The target is YkzI, from Bacillaceae.

Target sequence: MKQLMNTSLKKAGEKERTAVLRLEMDYELAVLFEAIEEKNERKMKECKQKLEKIRQELLRLKAL

Starting binder sequence: SEEELREGLEKAKEIRERLEKIWEMTEDPDLKEDVEIIMAFLEAIARELLSDPEMIDRAGNAIEIIARLVGAFEKEARREAEEKKQ

A model of the two together, with the target as the first chain:
Amino acid sequence: MKQLMNTSLKKAGEKERTAVLRLEMDYELAVLFEAIEEKNERKMKECKQKLEKIRQELLRLKAL
Amino acid sequence: SEEELREGLEKAKEIRERLEKIWEMTEDPDLKEDVEIIMAFLEAIARELLSDPEMIDRAGNAIEIIARLVGAFEKEARREAEEKKQ
Repeated sequence: MKQLMNTSLKKAGEKERTAVLRLEMDYELAVLFEAIEEKNERKMKECKQKLEKIRQELLRLKAL
Repeated sequence: SEEELREGLEKAKEIRERLEKIWEMTEDPDLKEDVEIIMAFLEAIARELLSDPEMIDRAGNAIEIIARLVGAFEKEARREAEEKKQ
């Protein structure tokens, strides 16, 4: 019983984390667009690095 | 709704086709990598639509952001192609 309840809490926490990462993904994609329009290569690189970390975390959570 | 789901999946398919064309056109390895990353996120959004249709508003917002980004990639690929003709 206790182990089943802990498993449900883990799944709920992972679902919340996935939702947050997806919102962060949307934000970084929008910032990347603006950086490309501004030709700000430093910001483009920073956004791409953040997007790669988001992608890796979503893969770990099996959300990709 | 079924209509909204169909529209979202059709838009995602259109954007995927645009990304594939950019990938084929460009010789810039950095742009190819960018396109591949965005395709992975687009595929994740399409799977979200198919598995949880109640997320359609979030998926639609993400698709619109990606569409703008793909437009910027298309401009860059066209610039590259025009420079090669000259």

Every structure and outcome here is a computer's prediction, and none was measured in a laboratory.

## Mutant 1

On the binder's second helix, Asp34 forms a salt bridge with target Lys48, while Ile37 has no lasting hold on the target. Is predicted binding worse or better with Asp34 to Thr and Ile37 to Leu?

Much better, and this becomes the working design. Thr34 hydrogen-bonds to target Lys48 and rests against it, while Leu37 reaches target Leu51 and Arg55. Leucine branches farther from the backbone than isoleucine, which may suit this surface, though neither edit is tested alone.

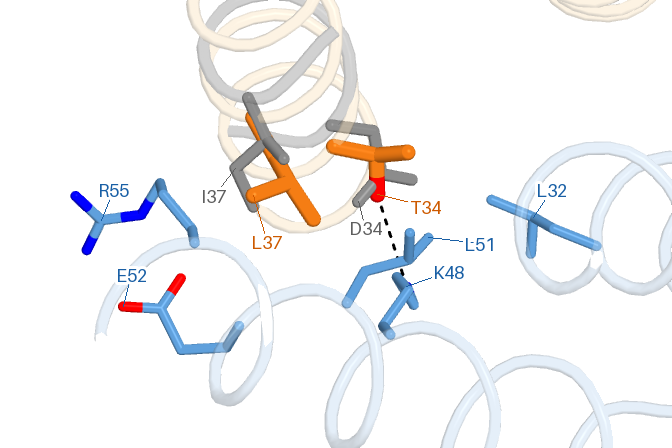
Binder edits Ile37 to Leu and Asp34 to Thr, with old side chains gray, new ones orange, and target Leu32, Lys48, Leu51, Glu52 and Arg55 blue. Dashes in these pictures mark polar contacts in a single prediction; some don't hold up in repeat predictions, and the text doesn't count them.

## Mutant 2

Binder Leu37 lies against target Leu51 and Arg55, and binder Ala40 grazes target Arg55 and Leu64. Binder Glu48 pairs with target Arg22, and binder Ala62 brushes target Met25 and Asp26. How do Leu37 to Ile, Ala40 to Pro, Glu48 to Ala and Ala62 to Val affect recognition?

Predicted recognition suffers badly, and the edits are dropped. No reliable binding arrangement emerges. Proline probably disrupts the second helix, but the other edits may share the blame.

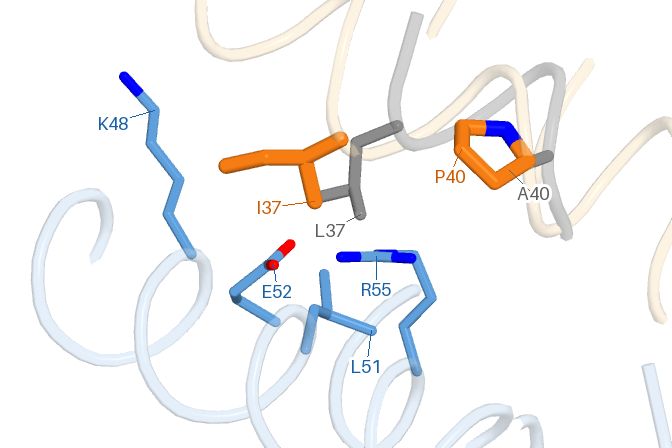
Binder edits Leu37 to Ile and Ala40 to Pro, with target Lys48, Leu51, Glu52 and Arg55.

## Mutant 3

Binder Ile38, on the second helix, makes only glancing contact with target Leu29. Does Ile38 to Gln raise predicted binding?

It doesn't; it lowers it sharply, so Ile38 stays. The complex cannot be modelled with confidence. So light a contact hardly explains the loss, but a polar amide may sit poorly where isoleucine supports the binder's core or the hydrophobic interface.

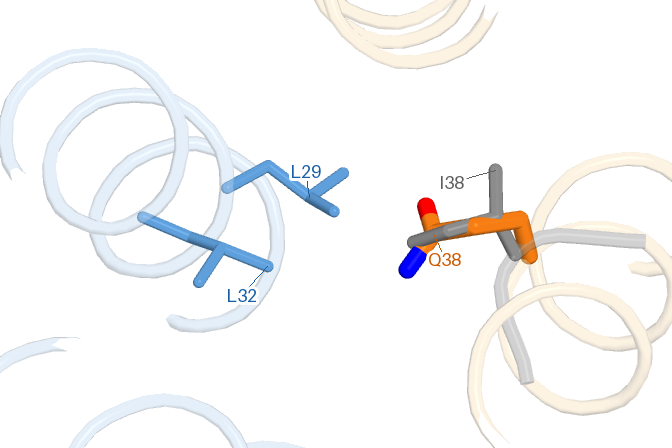
Binder edit Ile38 to Gln, with target Leu29 and Leu32.

## Mutant 4

Binder Arg47 skims target Leu64, and binder Leu69, on the third helix, nestles against target Leu29, Leu32 and Phe33. Is there any binding penalty from Arg47 to Ile and Leu69 to Met?

Yes, a large predicted penalty, and neither edit is kept. Both new residues keep the old partners, while binder Leu37 gains target Lys48 and binder Ile65 loses target Asp26. These shifts leave the drop unexplained, though flexible methionine may fit the hydrophobic patch less snugly.

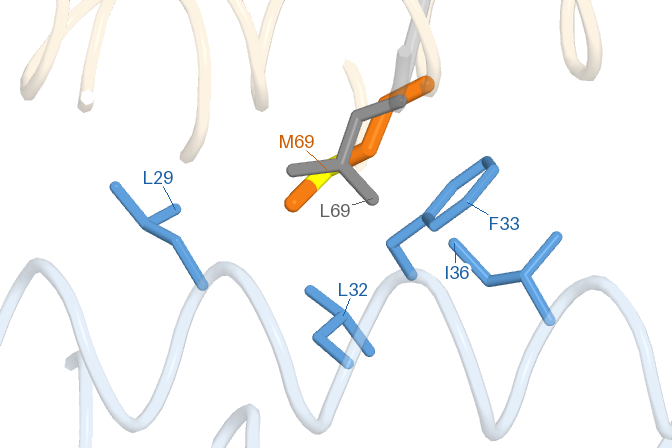
Binder edit Leu69 to Met, with target Leu29, Leu32, Phe33 and Ile36.

## Mutant 5

Binder Phe41 sits among target Met25, Leu51, Ile54 and Arg55, and binder Phe73 meets target Ile36. Before ordering a mutant with Phe41 to Val and Phe73 to Trp, should you expect better or worse binding than from the working design?

Far worse, so it is set aside. Trp73 still meets target Ile36, but Val41 loses target Leu51 and Ile54, and contacts shift elsewhere on both helices. Valine probably leaves the ring's space underfilled, although the edits are not separated.

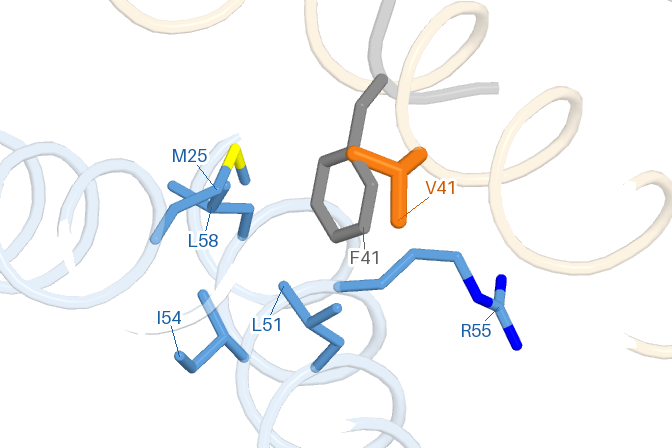
Binder edit Phe41 to Val, with target Met25, Leu51, Ile54, Arg55 and Leu58.

## Mutant 6

Binder Glu48 lies along target Arg22 and forms a salt bridge with it. Is predicted binding worse or better with Glu48 to Lys?

Much worse, and Glu48 is retained. The new lysine puts a positive charge beside the target's arginine, probably turning attraction into repulsion.

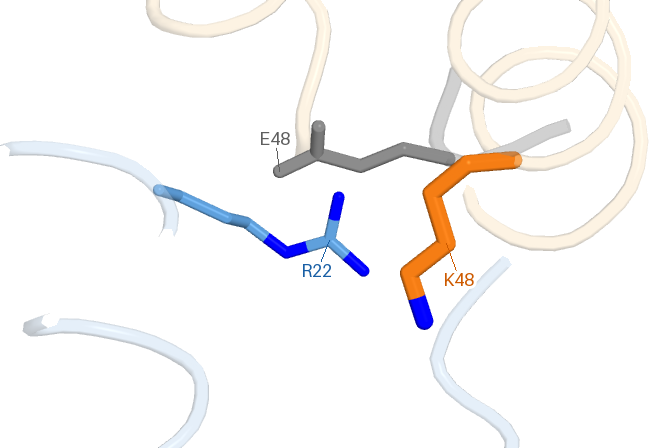
Binder edit Glu48 to Lys, with target Arg22.

## Mutant 7

Binder Ala44, on the second helix, rests against Leu64, the target's last residue. What does Ala44 to Gly do to recognition?

Predicted recognition improves, and Gly44 joins the working design. Glycine only brushes target Ala63 and Leu64, and binder Arg79 is no longer close to the similarly charged target Lys39. Glycine usually destabilizes helices, but removing the methyl group may give the target's tail room to settle.

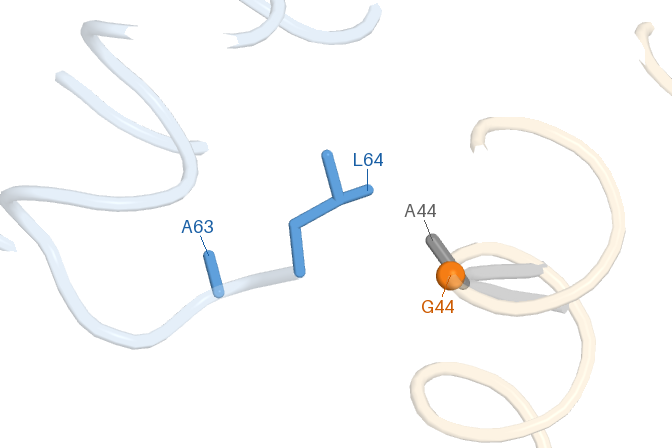
Binder edit Ala44 to Gly, with target Ala63 and Leu64.

## Mutant 8

Binder Arg68, on the third helix, leans on target Phe33. Does Arg68 to Lys raise binding?

It doesn't; predicted binding is about flat, and Arg68 stays. Lysine keeps the contact, and binder Arg47 gains a hydrogen bond to the backbone of target Leu64. Either long, positive side chain can apparently cover the phenylalanine ring.

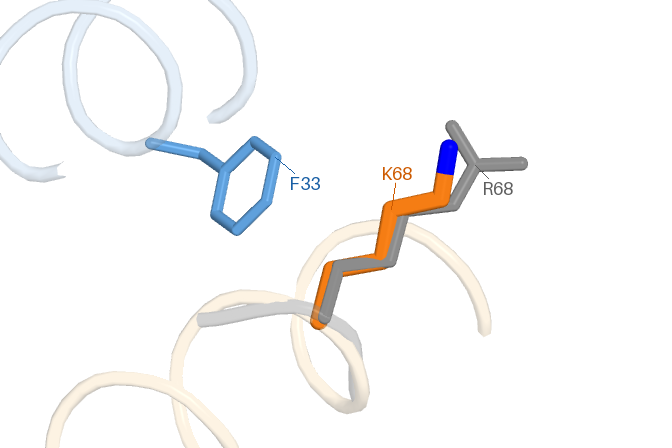
Binder edit Arg68 to Lys, with target Phe33.

## Mutant 9

Binder Phe41 contacts target Met25, Leu51, Ile54 and Arg55, and binder Glu48 pairs with target Arg22. Do Phe41 to Val and Glu48 to Trp carry a binding penalty?

Yes, a heavy one is predicted, and both are discarded. Val41 holds only target Met25, and Trp48 lies against target Arg22 without a salt bridge. Binder Leu37 and Ala40 pick up contacts, apparently too little to compensate. The valine shared with mutant 5 is the likely cause, though tryptophan may contribute.

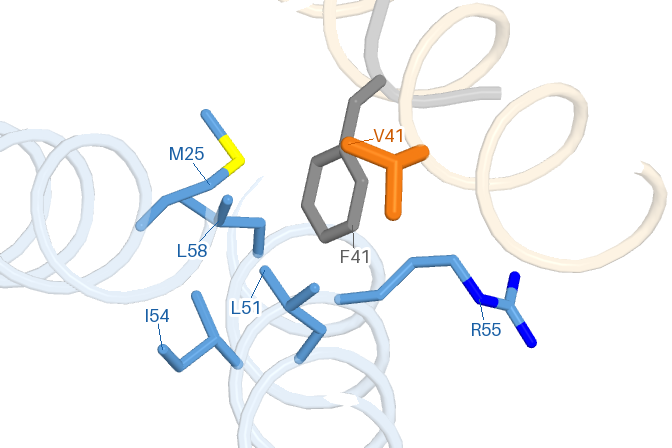
Binder edit Phe41 to Val, with target Met25, Leu51, Ile54, Arg55 and Leu58.

## Mutant 10

Binder Ala12, on the first helix, makes no consistent contact with the target. If you ordered Ala12 to Ile, would you expect better or worse binding than from the working design?

Neither; the prediction is about the same, so Ala12 stays. Isoleucine also misses the target, which probably explains the indifference, although binder Phe73 loses touch with target Ile36.

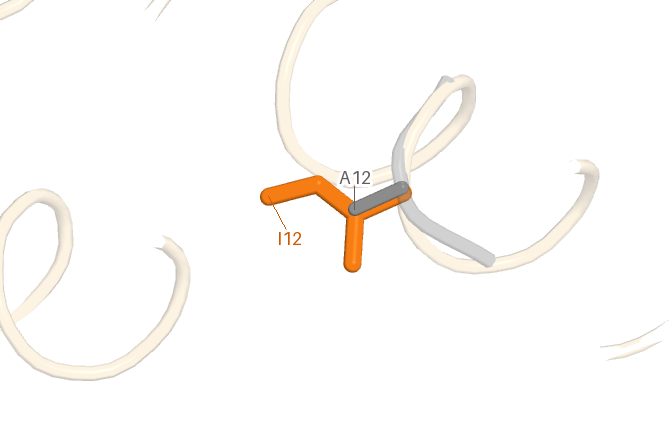
Binder edit Ala12 to Ile, with no target residue near enough to draw.

## Mutant 11

The ring of binder Phe41 is surrounded by target Met25, Leu51, Ile54 and Arg55. Is predicted binding worse or better with Phe41 to Tyr?

Far worse, and phenylalanine stays. Tyr41 hydrogen-bonds to target Asp26 and the backbone of target Arg22, and touches target Met25 and Leu29, but leaves its other partners. Binder Thr34 and Ile45 lose their contacts too. The hydroxyl seems to draw the ring toward polar partners at the expense of hydrophobic fit.

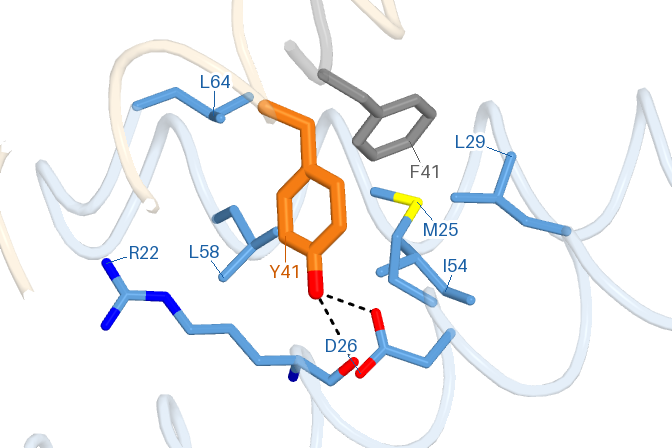
Binder edit Phe41 to Tyr, with target residues including Arg22, Met25, Asp26 and Leu29.

## Mutant 12

Binder Arg47 grazes target Leu64, and binder Ala72 touches target Phe33. How do Arg47 to Leu and Ala72 to Arg affect recognition?

Predicted recognition looks essentially the same, and neither is adopted. Leu47 settles against target Ala63 and Leu64, while Arg72 keeps target Phe33 and adds a salt bridge to target Glu37. Binder Ala40 gains target Arg55, but binder Phe73 loses target Ile36. The changes may cancel, and exposed salt bridges often add little.

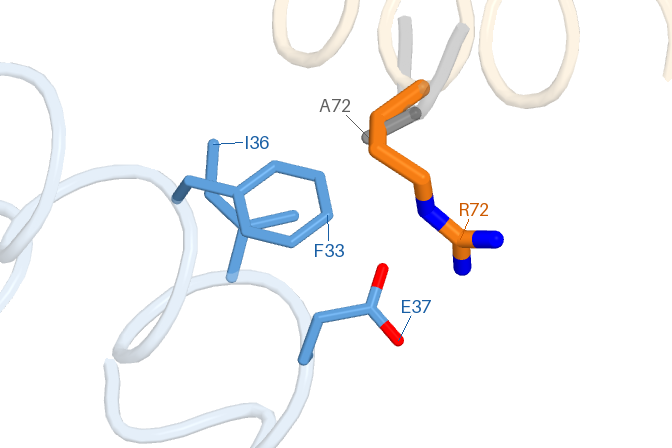
Binder edit Ala72 to Arg, with target Phe33, Ile36 and Glu37.

## Mutant 13

On the binder's second helix, Ala40 brushes target Arg55 and Leu64, and Ile45 meets target Met25. Do Ala40 to Tyr and Ile45 to Phe raise predicted binding?

They don't; they lower it greatly and are dropped. Tyr40 presses against target Arg55 and Leu64, Phe45 keeps target Met25, and binder Phe41 gains target Leu64. The contacts don't explain the loss, though the added rings may crowd this region.

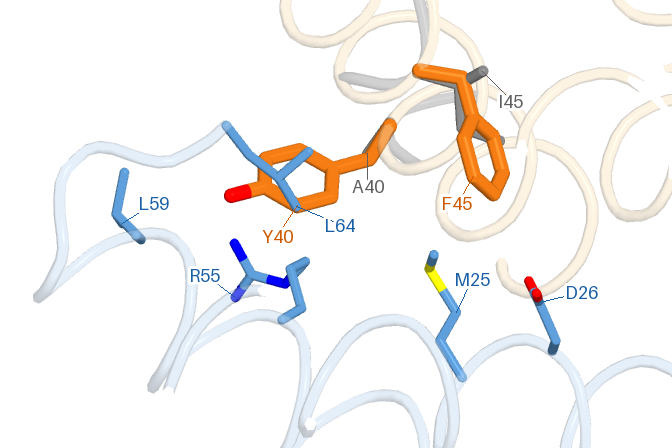
Binder edits Ala40 to Tyr and Ile45 to Phe, with target Met25, Asp26, Arg55, Leu59 and Leu64.

## Mutant 14

Binder Phe41 fills its site between target Met25 and Leu51, while binder Asp52 lies in a loop without lasting target contact. Binder Ile65 touches target Asp26, Leu29 and Ala30, and binder Ile66 also meets Leu29. Is there a binding penalty from Phe41 to Ile, Asp52 to Trp, Ile65 to Leu and Ile66 to Asn?

Yes, a severe predicted penalty, and none is kept. The binder finds no dependable placement. Losing the ring and putting polar asparagine beside target Leu29 are both plausible causes, but neither is isolated.

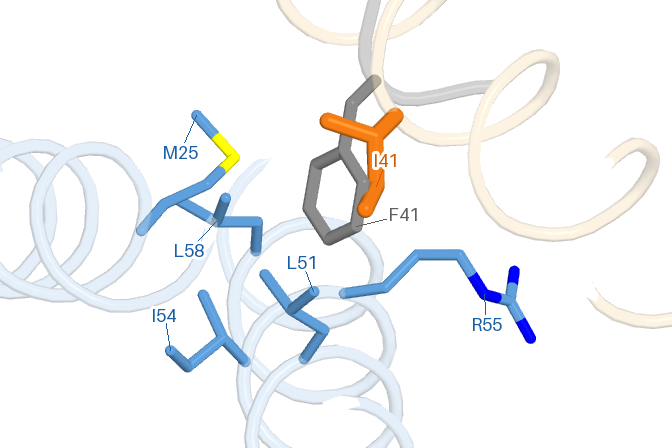
Binder edit Phe41 to Ile, with target Met25, Leu51, Ile54, Arg55 and Leu58.

## Mutant 15

Binder Glu24, on the first helix, has no regular partner on the target. Should someone ordering Glu24 to Ala expect better or worse binding than from the working design?

Neither; predicted binding is about the same, and Glu24 stays. Alanine is also out of reach, so the site probably matters little. Elsewhere, binder Asp30 pairs with target Lys48 and binder Arg47 hydrogen-bonds to the backbone of target Leu64, without evident benefit.

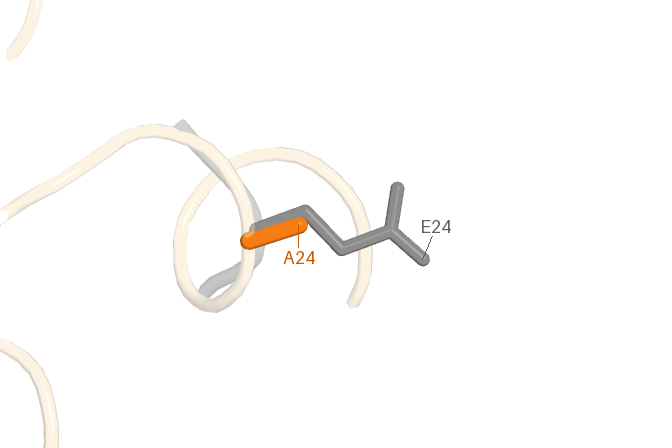
Binder edit Glu24 to Ala, with no target residue near enough to draw.

## Mutant 16

Binder Ile56, early in the third helix, does not reliably touch the target. Is predicted binding worse or better with Ile56 to Ala?

Neither; it is roughly unchanged, and Ile56 stays. Alanine makes no lasting contact either, suggesting that the interface does not need bulk here. The bond from binder Arg47 to the backbone of target Leu64 reappears, again without a gain.

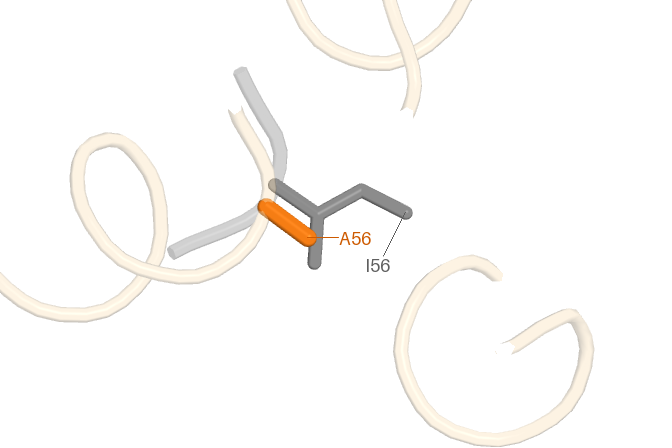
Binder edit Ile56 to Ala, with no target residue near enough to draw.

## Mutant 17

Binder Glu48 pairs with target Arg22, and binder Ala59 has no firm target contact. Binder Ala62 skims target Met25 and Asp26, and binder Phe73 meets target Ile36. What do Glu48 to Gln, Ala59 to Tyr, Ala62 to Ser and Phe73 to Leu do to recognition?

Predicted recognition improves, and all four enter the working design. Gln48 turns to target Ala63 and Leu64. Tyr59 lies against target Arg22, hydrogen-bonding to it and to the backbone of target Ala63. Ser62 hydrogen-bonds to target Asp26, and Leu73 keeps target Ile36.

Elsewhere, binder Glu33 and Leu37 engage target Lys48, binder Phe41 gains target Leu64, and binder Ile45 loses target Met25. Tyrosine may take over the arginine and make the old salt bridge dispensable, but no single edit can be credited.

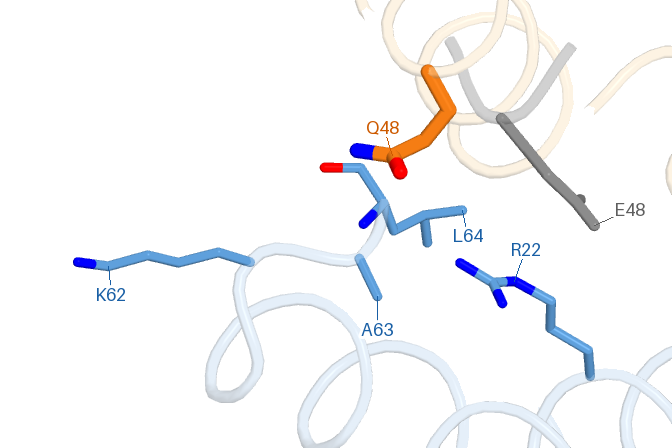
Binder edit Glu48 to Gln, with target Arg22, Lys62, Ala63 and Leu64.

## Mutant 18

Binder Phe41 contacts target Met25, Leu51, Arg55 and Leu64, and binder Ser62 hydrogen-bonds to target Asp26. Binder Arg68 covers target Phe33, and binder Leu73 touches target Ile36. Do Phe41 to Asn, Ser62 to Tyr, Arg68 to Gln and Leu73 to Tyr raise predicted binding?

They don't; it falls steeply, and all are dropped. No trustworthy complex is modelled. Small, polar asparagine probably suits the hydrophobic site poorly, and tyrosine may be too large at binder position 62, though the causes cannot be separated.

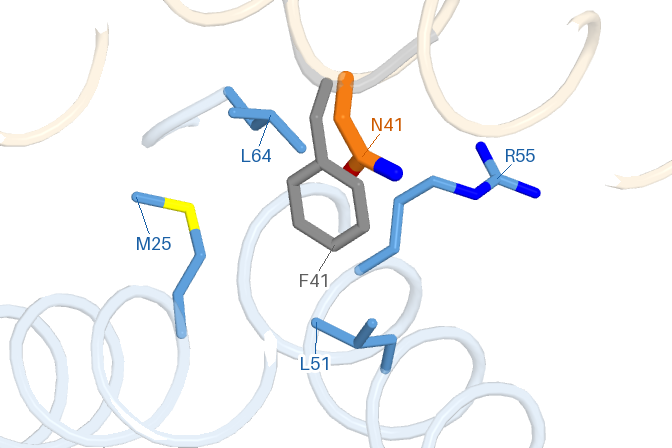
Binder edit Phe41 to Asn, overlaid on the earlier design's pose, with target Met25, Leu51, Arg55 and Leu64.

## What the predictions favor

The best design is mutant 17, whose interface is confidently modelled and whose predicted binding is far better than the starting binder's. It carries Asp34 to Thr, Ile37 to Leu, Ala44 to Gly, Glu48 to Gln, Ala59 to Tyr, Ala62 to Ser and Phe73 to Leu.

Final binder sequence: SEEELREGLEKAKEIRERLEKIWEMTEDPDLKETVELIMAFLEGIARQLLSDPEMIDRYGNSIEIIARLVGALEKEARREAEEKKQ

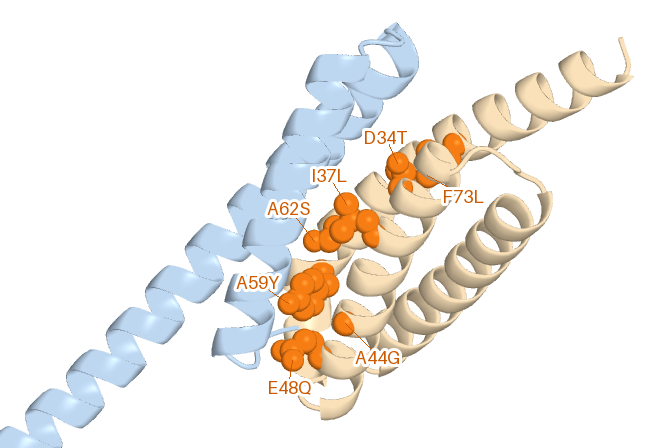
The whole final complex, with the target pale blue, the binder pale orange, and side chains that differ from the start as orange spheres.

On the binder's second helix, the predictions favor phenylalanine at 41, against target Met25, Leu51 and Arg55. Every mutant replacing it fares far worse, including the lone change to tyrosine. They also favor Thr34 and Leu37 together near target Lys48 and Leu51, hydrophobic isoleucine at 38, and glycine at 44 beside the target's tail.

On the binder's third helix, the favored design lays nonpolar Ile65, Ile66, Leu69, Ala72 and Leu73 along the target strip from Leu29 to Ile36. Arginine or lysine serves at 68, over target Phe33. Target Arg22 and Asp26 are met by polar partners, including binder Arg58, Tyr59, Asn61 and Ser62.

The predictions argue against lysine at binder position 48 and glutamine at 38. Less certainly, since these come in combinations, they disfavor proline at 40, methionine at 69, and paired aromatic rings at 40 and 45. Edits away from the interface change little, and extra contacts offer no assurance of better predicted binding, especially when they displace the ring of binder Phe41.